Reshaping a minibinder against a fungal IgE-binding protein

The surface this binder covers is made almost entirely of loops, with one short piece of helix at its edge. Prolines, glycines and aromatic side chains lie among stretches of exposed backbone. It belongs to an IgE-binding protein from the Leotiomycetes fungi, and the binder, an 85-residue minibinder, lays its first two helices across it. All structures and outcomes here are computed, and none has been tested by experiment.

The target sequence: MLPLFLLSAVLTASANAQIFTLKTYAPGSPLDNQVIQASGQAFYLGLAAPTTYCPEIVEPFCPDTDETIIAGVMGGMYVNVPGGQQIFVRVDGSIGYTQAHSASVPAGAYRGGFVNVTITSECGPTVNVFAWKTPGGTSEGVLACPDIPEYMVNTPATHQIRVRTPELDVTDCVELEGLLPVILTEPIQFGAWQYT

The starting binder: MSSFPLMMKNRLRFFIKHFDNPKIRELGVEILPEYYKDMRKYYDEQDEPDEDAEELLEIIEDLYDAFKAGDEDEVEELEEELEEL

Modelled complex:
């Protein structure tokens, strides 16, 4: 029997209208089912809300939510700010998003690598998660890493979400099975004017 | 539809839904040209023509004109066009 899960992952990408929040997927780990929040152009566990900015001049667009909302296969942040905010991976494995009004990414950044993966199990539900790999698949994985930047030491952040790039040098990361999209249905509300 | 055209469609739905608000009409005159630039850039970056993006480009232009003129009938017509995407 030919395993069709590879082709099924391509078919789930055709659900191109998906808008979602993210959680960790790591069954059996204390880091399982944790909400992922955007802050400082990176993604963290432990935060109750993302950091956002909404200028008063665009006040009618200022969403009243504490959610980090993403669209596509980790394509971009779900925002009102012109220019949008595209998701990328830094060479050190951190996941970022562009600044408002800029398409600029750091040198060597990956603009892709996220893939839909279907996880099946005899004892649990089938789930669809995002995994990550380099072109050619030479390095792969999604991680929760205990490295918190100094400017965040007074926040509730506990882990930064990273992917396993060849140049990842953070120790003591916990490997996740993936990032779980929690699909949002109607009404479709934007997560922010911009994430900061 | 791909995620970026869907995001644009939802941005335009917000403006249409709140057309009766004078602050939204003013904001639309300022922001809709920027959304046109975003949609144009997306369209130009595709390897093949994106039909949803072509429709959205036209809707953004017409919506800008309708907001500038305060033309509620045109906004209603554009809402119908938008919802067909």
């Amino acid at each position: 029997m030919l395993p069709l899960f590879l082709l099924s992952a391509v078919l789930t990408a055709s659900a191109n209208a998906q808008i979602f929040t993210l959680k960790t997927y790591a069954p059996g780990s204390p880091l399982d089912n944790q909400v992922i929040q955007a802050s400082g152009q990176a993604f963290y566990l432990g935060l109750a809300a993302p950091t956002t900015y909404c200028p008063e001049i665009v006040e009618p667009f200022c969403p009243d939510t504490d959610e980090t909302i993403i669209a596509g296969v980790m394509g971009g942040m779900y925002v009102n700010v012109p220019g949008g905010q595209q998701i990328f991976v830094r060479v050190d494995g951190s996941i970022g998003y562009t600044q408002a009004h800029s398409a600029s990414v750091p040198a060597g950044a990956y603009r892709g690598g996220f893939v839909n993966v279907t996880i099946t199990s005899e004892c649990g539900p089938t789930v669809n998660v995002f995994a990550w790999k380099t072109p050619g698949g030479t390095s792969e994985g999604v991680l929760a890493c205990p490295d918190i930047p100094e400017y965040m030491v007074n926040t509730p952040a506990t882990h930064q979400i990273r992917v396993r790039t060849p140049e990842l040098d953070v120790t003591d990361c916990v490997e996740l099975e993936g990032l779980l999209p929690v699909i949002l249905t109607e009404p479709i509300q934007f997560g922010a004017w911009q994430y900061t | 539809m791909s995620s970026f055209p869907l995001m644009m469609k939802n941005r335009l739905r917000f403006f249409i839904k709140h057309f009766d608000n004078p602050k939204i009409r003013e904001l639309g005159v300022e922001i809709l040209p920027e959304y046109y630039k975003d949609m144009r850039k997306y369209y130009d970056e595709q390897d093949e023509p994106d039909e949803d993006a072509e429709e959205l480009l036209e809707i953004i232009e017409d919506l800008y004109d309708a907001f500038k003129a305060g033309d509620e009938d045109e906004v209603e017509e554009l809402e119908e066009e938008l919802e067909e995407l």

Each mutant is made from the baseline, the best design so far, and compared with it. Changes always refer to the binder.

What happens to predicted binding with M7I/D38M is that it goes down sharply. In the binder's first helix, Met7 lies against the target's Tyr78 and Phe190, while the shorter, branched isoleucine keeps Tyr78 but trades Phe190 for Ala71. In the second helix, Asp38 hydrogen-bonds to the backbone of the target's Gly83, which methionine merely rests against. The binder also shifts, and its Arg11 loses a hydrogen bond to the target's Val81 backbone. Either change could be responsible.

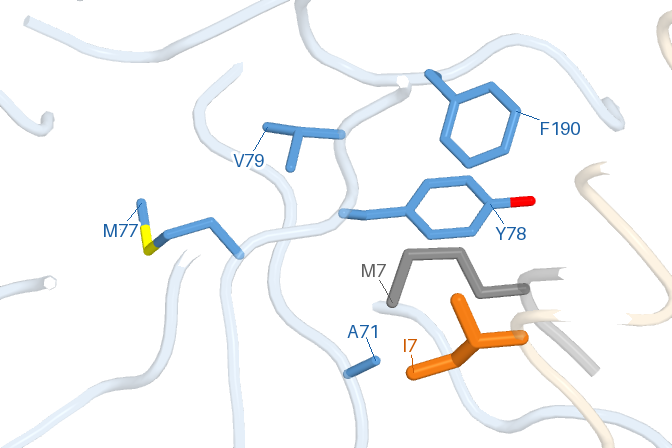
M7I, with the old side chain in gray, the new one in orange and the target's residues, including Ala71, Tyr78 and Phe190, in blue. Only one of the repeated predictions is pictured each time, with dashes for its possible hydrogen bonds; the discussion ignores those that don't recur across predictions.

All told, the Y35E variant is predicted to bind the target far more weakly. Tyr35, in the second helix, hydrogen-bonds to the backbone of the target's Asn80 and leans on Pro82. With glutamate, the binder has no reliable placement at all. Glutamate has no ring to lay against a proline and, when charged, cannot donate a hydrogen bond, so it probably fails at both jobs.

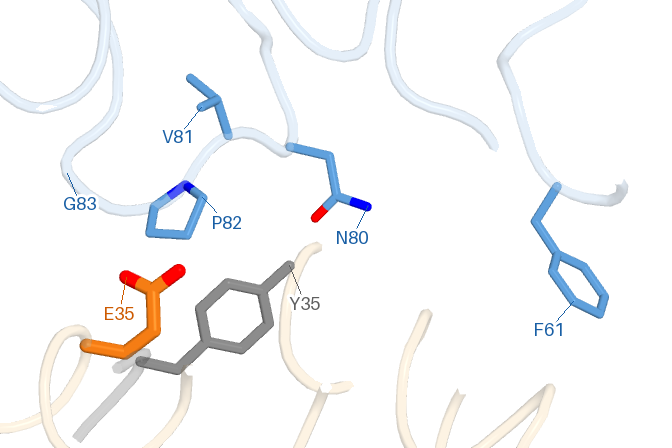
Y35E beside the target's Asn80, Val81 and Pro82.

Relative to the baseline, L6P/D38R makes the modelled interaction much weaker. Leu6 normally touches the target's Ala17 and Ile19, and Asp38 holds the Gly83 backbone, but this mutant yields no trustworthy complex to compare. Proline tends to disrupt a helix, and arginine replaces a short acid with a long base. Both are plausible causes.

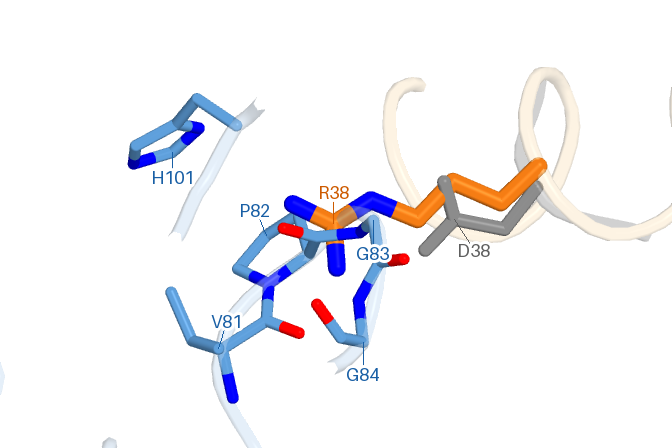
D38R, with the mutant laid onto the baseline's pose, near the target's Pro82, Gly83 and His101.

When L27M is introduced into the baseline, predicted binding is weakened. Leu27, in the second helix, sits against the target's Val58 and Pro60. Methionine keeps Val58 and exchanges Pro60 for Phe61. Both side chains are hydrophobic, so the difference may lie in shape, with the slim, flexible methionine filling this spot less well.

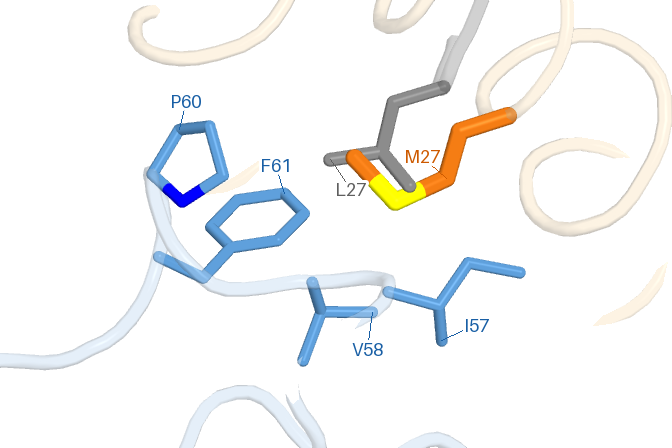
L27M among the target's Ile57, Val58, Pro60 and Phe61.

With N10G/L27F in place, predicted binding rises. Glycine gives up the hydrogen bond from Asn10 to the target's Tyr78 and the contact with Phe190, leaving position 10 only grazing the surface. Phe27 spreads over the target's Ile57, Val58 and Trp193, a hydrophobic patch that seems well suited to a broad ring. The binder settles differently too: its Phe14 reaches Val58, His18 reaches Phe61 and Lys23 reaches Ile57, while Met7 and Arg11 leave Phe190 and Phe15 leaves Phe61. The gain belongs to the pair, and both changes enter the baseline.

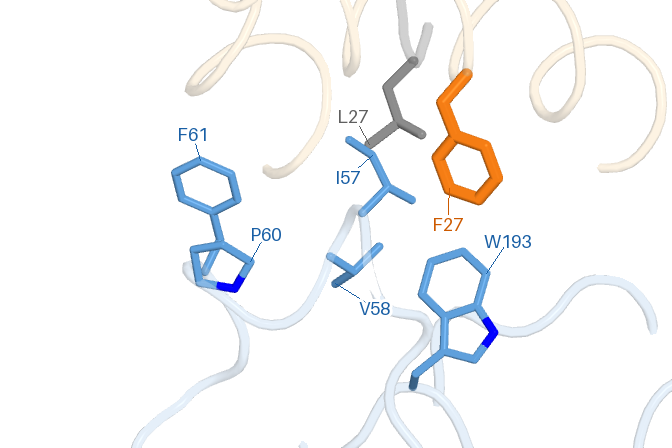
L27F with the target's Ile57, Val58 and Trp193.

What happens to computed binding with K37D is that it goes down. Neither lysine nor aspartate at this second-helix position makes lasting contact with the target, and the only new contact is between the binder's Asn21 and the target's Phe61, which does not explain the loss. Aspartate is a poorer helix former and adds charge to an already acidic binder, so the effect may be indirect.

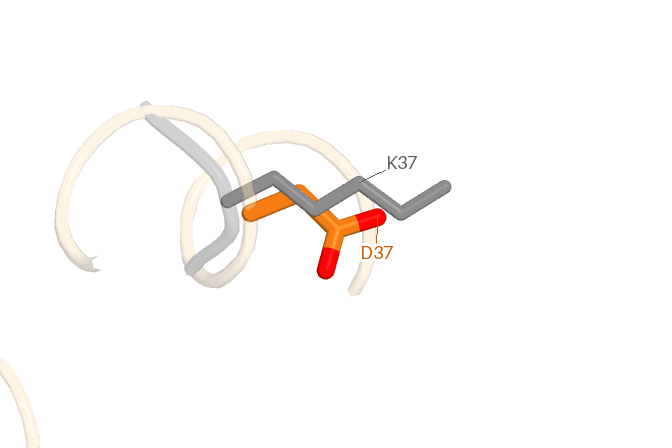
K37D, with no target residue close enough to be drawn.

All told, the F27M variant is expected to bind much more weakly. Methionine retains the target's Val58 but lets go of Ile57 and Trp193. It has now lost to both leucine and phenylalanine here, suggesting that the patch rewards a broader, firmer side chain. This supports a role for Phe27, though it does not measure that residue's share of the earlier gain.

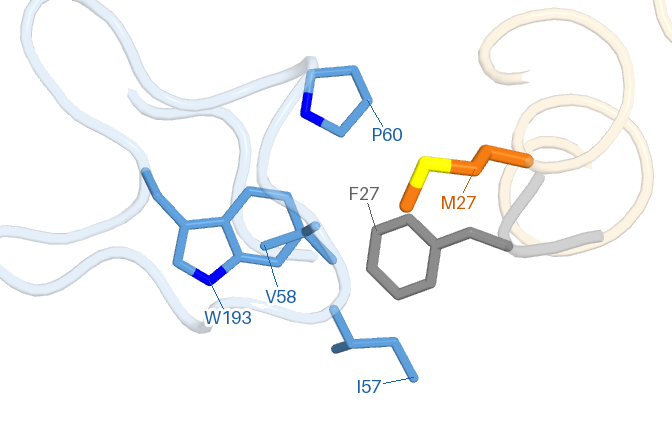
F27M near the target's Ile57, Val58 and Trp193.

Relative to the baseline, M1A/M7L makes the predicted interaction weaker. Met1, on the binder's leading loop, only brushes the target's Asn16 and Ala17, and alanine loses even that. Leu7 keeps methionine's contact with the target's Tyr78 and adds Ala71. These small differences offer no clear explanation, and the cost cannot be assigned to either change.

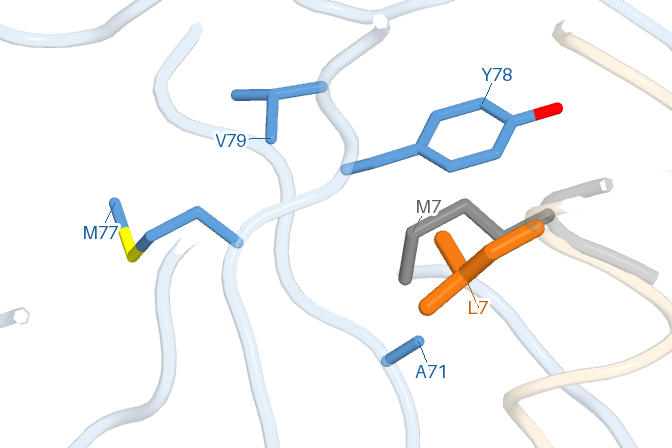
M7L next to the target's Ala71, Met77 and Tyr78.

When R11Q is introduced, modelled binding is weakened. Arg11, in the first helix, hydrogen-bonds to the backbone of the target's Val79 and lies along Asn80. Glutamine looks better connected, bonding to the backbones of Val79, Asn80 and Val81 and touching Phe190. Nearby, the binder's Met7 moves from Tyr78 to Gly84. The extra bonds evidently do not guarantee a better interface, perhaps because arginine's reach and positive charge suit this loop's backbone oxygens better.

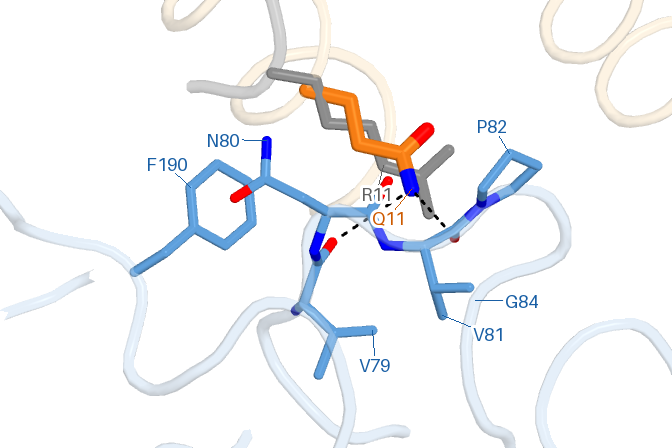
R11Q against the target's Val79, Asn80, Val81 and Phe190.

With H18L in place, computed binding rises. Position 18, in the first helix, rests on the target's Phe61 before and after, but leucine offers that ring a wholly nonpolar partner, which is probably a better match than polar histidine. Along the same helix, Arg11 regains the target's Phe190 and Phe15 picks up Trp193. Leu18 joins Gly10 and Phe27 in the baseline.

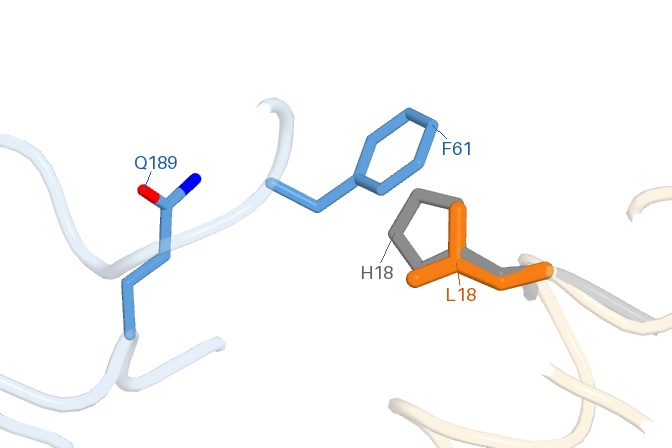
H18L beside the target's Phe61 and Gln189.

What happens to predicted binding with L32F is that it drops steeply. Position 32, in the second helix, has no stable contact with the target as either residue. Yet the binder's Phe14 loses Val58, Phe15 loses Trp193 and Lys23 loses Ile57. A likely reading is that the larger ring disturbs the binder's own packing and moves the side chains that do face the target.

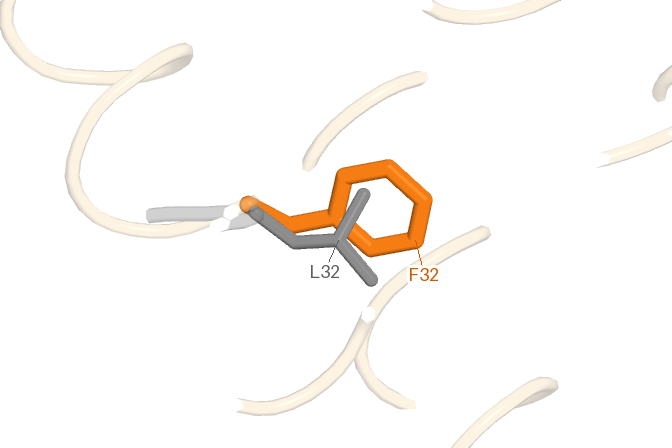
L32F, with no target residue near enough to appear.

All told, the M7F/D38Y variant is predicted to bind far more weakly. Phe7 touches the target's Ala71 as well as Tyr78. Tyr38 abandons the hydrogen bond to Gly83, instead covering the target's Pro82, Gly83 and His101 and bonding to the His101 backbone. The binder shifts, separating its Arg11 from the Val81 backbone and costing Tyr35 its packing against Asn80. The two rings may win their contacts at the expense of the existing fit, though their effects cannot be separated.

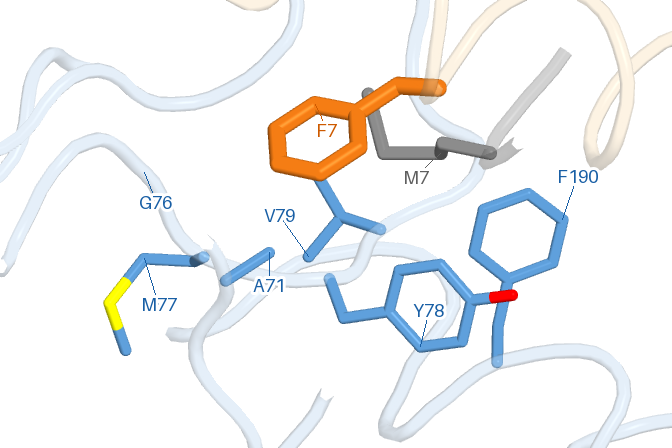
M7F near the target's Ala71, Tyr78 and Phe190.

Relative to the baseline, E34D makes the computed interaction much weaker. Glu34, in the second helix, lies against the target's Pro82, and so does aspartate, with the same charge and one less methylene. Farther off, the binder's Phe15 loses Trp193 and Lys23 loses Ile57. The local contact does not account for so large a drop, but aspartate's shorter reach or lower helix propensity might.

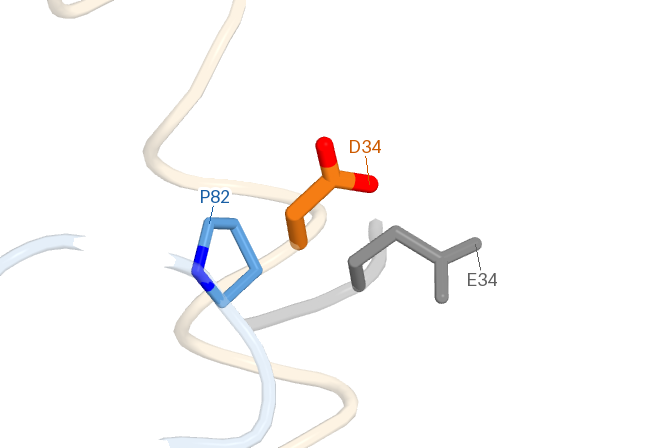
E34D beside the target's Pro82.

When R11Y is introduced, predicted binding is severely weakened. In this baseline, Arg11 bonds to the backbones of the target's Val79 and Val81 and lies against Asn80 and Phe190. With tyrosine, no dependable binding position emerges. A rigid ring with a single hydroxyl probably cannot follow the loop as arginine does, and like glutamine it lacks the positive charge.

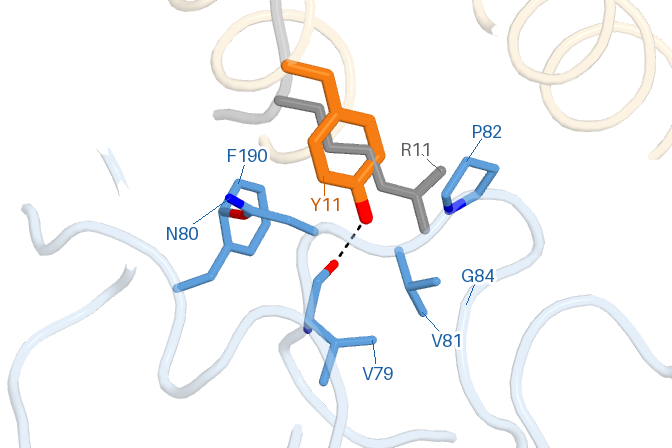
R11Y among the target's Val79, Asn80, Val81 and Phe190.

With Y35W in place, modelled binding falls a long way. Tryptophan preserves the hydrogen bond to the target's Asn80 backbone and the contact with Pro82, but trades packing on Asn80 for Trp193. Meanwhile the binder's Phe15 loses Trp193 and Arg11 loses its bond to Val81. The bigger ring seems to crowd its neighbours. Taken with the glutamate result, this suggests that the site needs tyrosine's particular size and shape.

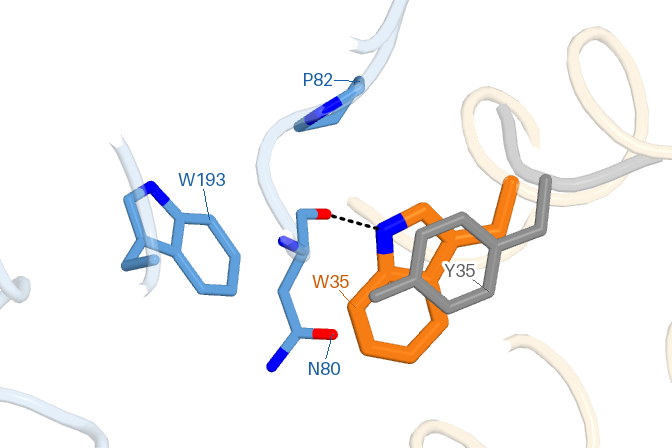
Y35W with the target's Asn80, Pro82 and Trp193.

What happens to predicted binding with S3A is that it goes up. Both residues sit against the target's Ala71, but alanine sheds a hydroxyl at this nonpolar contact and favors helix, which may seat the start of the first helix better. The binder's Leu6 now touches the target's Glu186, Lys9 forms a salt bridge with that same glutamate, and Phe14 reaches Pro63, while Lys23 leaves Ile57. Ala3 is carried forward.

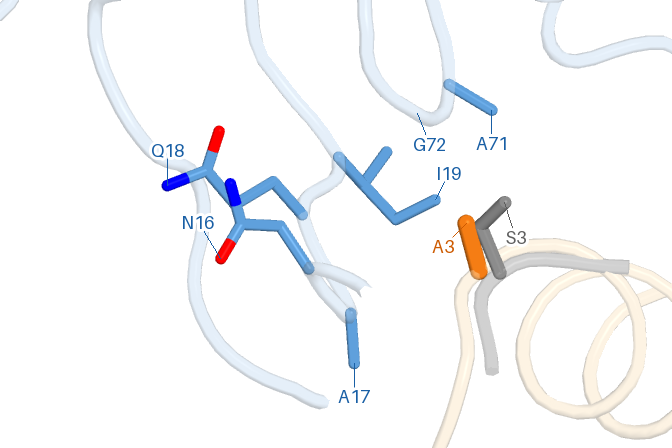
S3A near the target's Ile19, Ala71 and Gly72.

The best design overall is therefore S3A/N10G/H18L/L27F. It is predicted to bind far better than the starting binder, and its interface is modelled with confidence.

Its sequence: MSAFPLMMKGRLRFFIKLFDNPKIREFGVEILPEYYKDMRKYYDEQDEPDEDAEELLEIIEDLYDAFKAGDEDEVEELEEELEEL

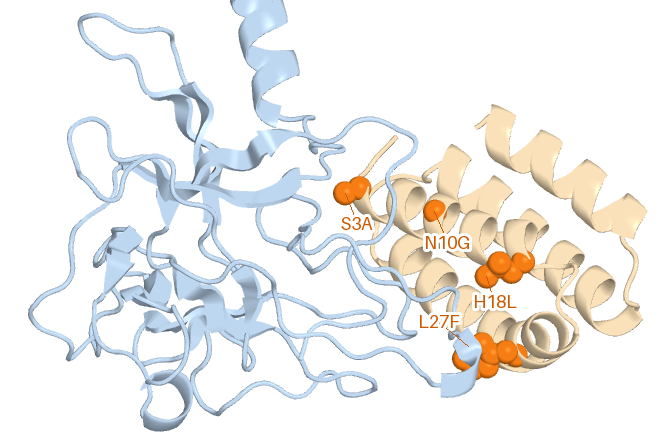
The whole final complex, with the target in pale blue, the binder in pale orange and the side chains that differ from the start as orange spheres.

For the target's loop from Val79 to Gly83, the predictions favor a binder that hydrogen-bonds to the backbone with closely fitted side chains: Arg11 to Val79 and Val81, Tyr35 to Asn80, and Asp38 to Gly83, with Glu34 lying against Pro82. On the hydrophobic surface they favor a broad ring at position 27 for the target's Ile57, Val58 and Trp193, leucine at 18 for Phe61, and a small nonpolar residue at 3 for Ala71. The binder's Phe14 and Phe15 add packing and Lys9 pairs with the target's Glu186, though none was varied. Met7 and Asp38 look worth keeping, but were only replaced alongside other changes, just as Gly10 was only introduced together with Phe27.

The predictions disfavor methionine at 27, glutamine or tyrosine at 11, glutamate or tryptophan at 35, and aspartate at 34. They also warn against extra bulk at 32 and aspartate at 37, even though neither position holds the target directly. Above all, they favor preserving the fit along the target's backbone, since new contacts that disturb it tend to come with weaker predicted binding.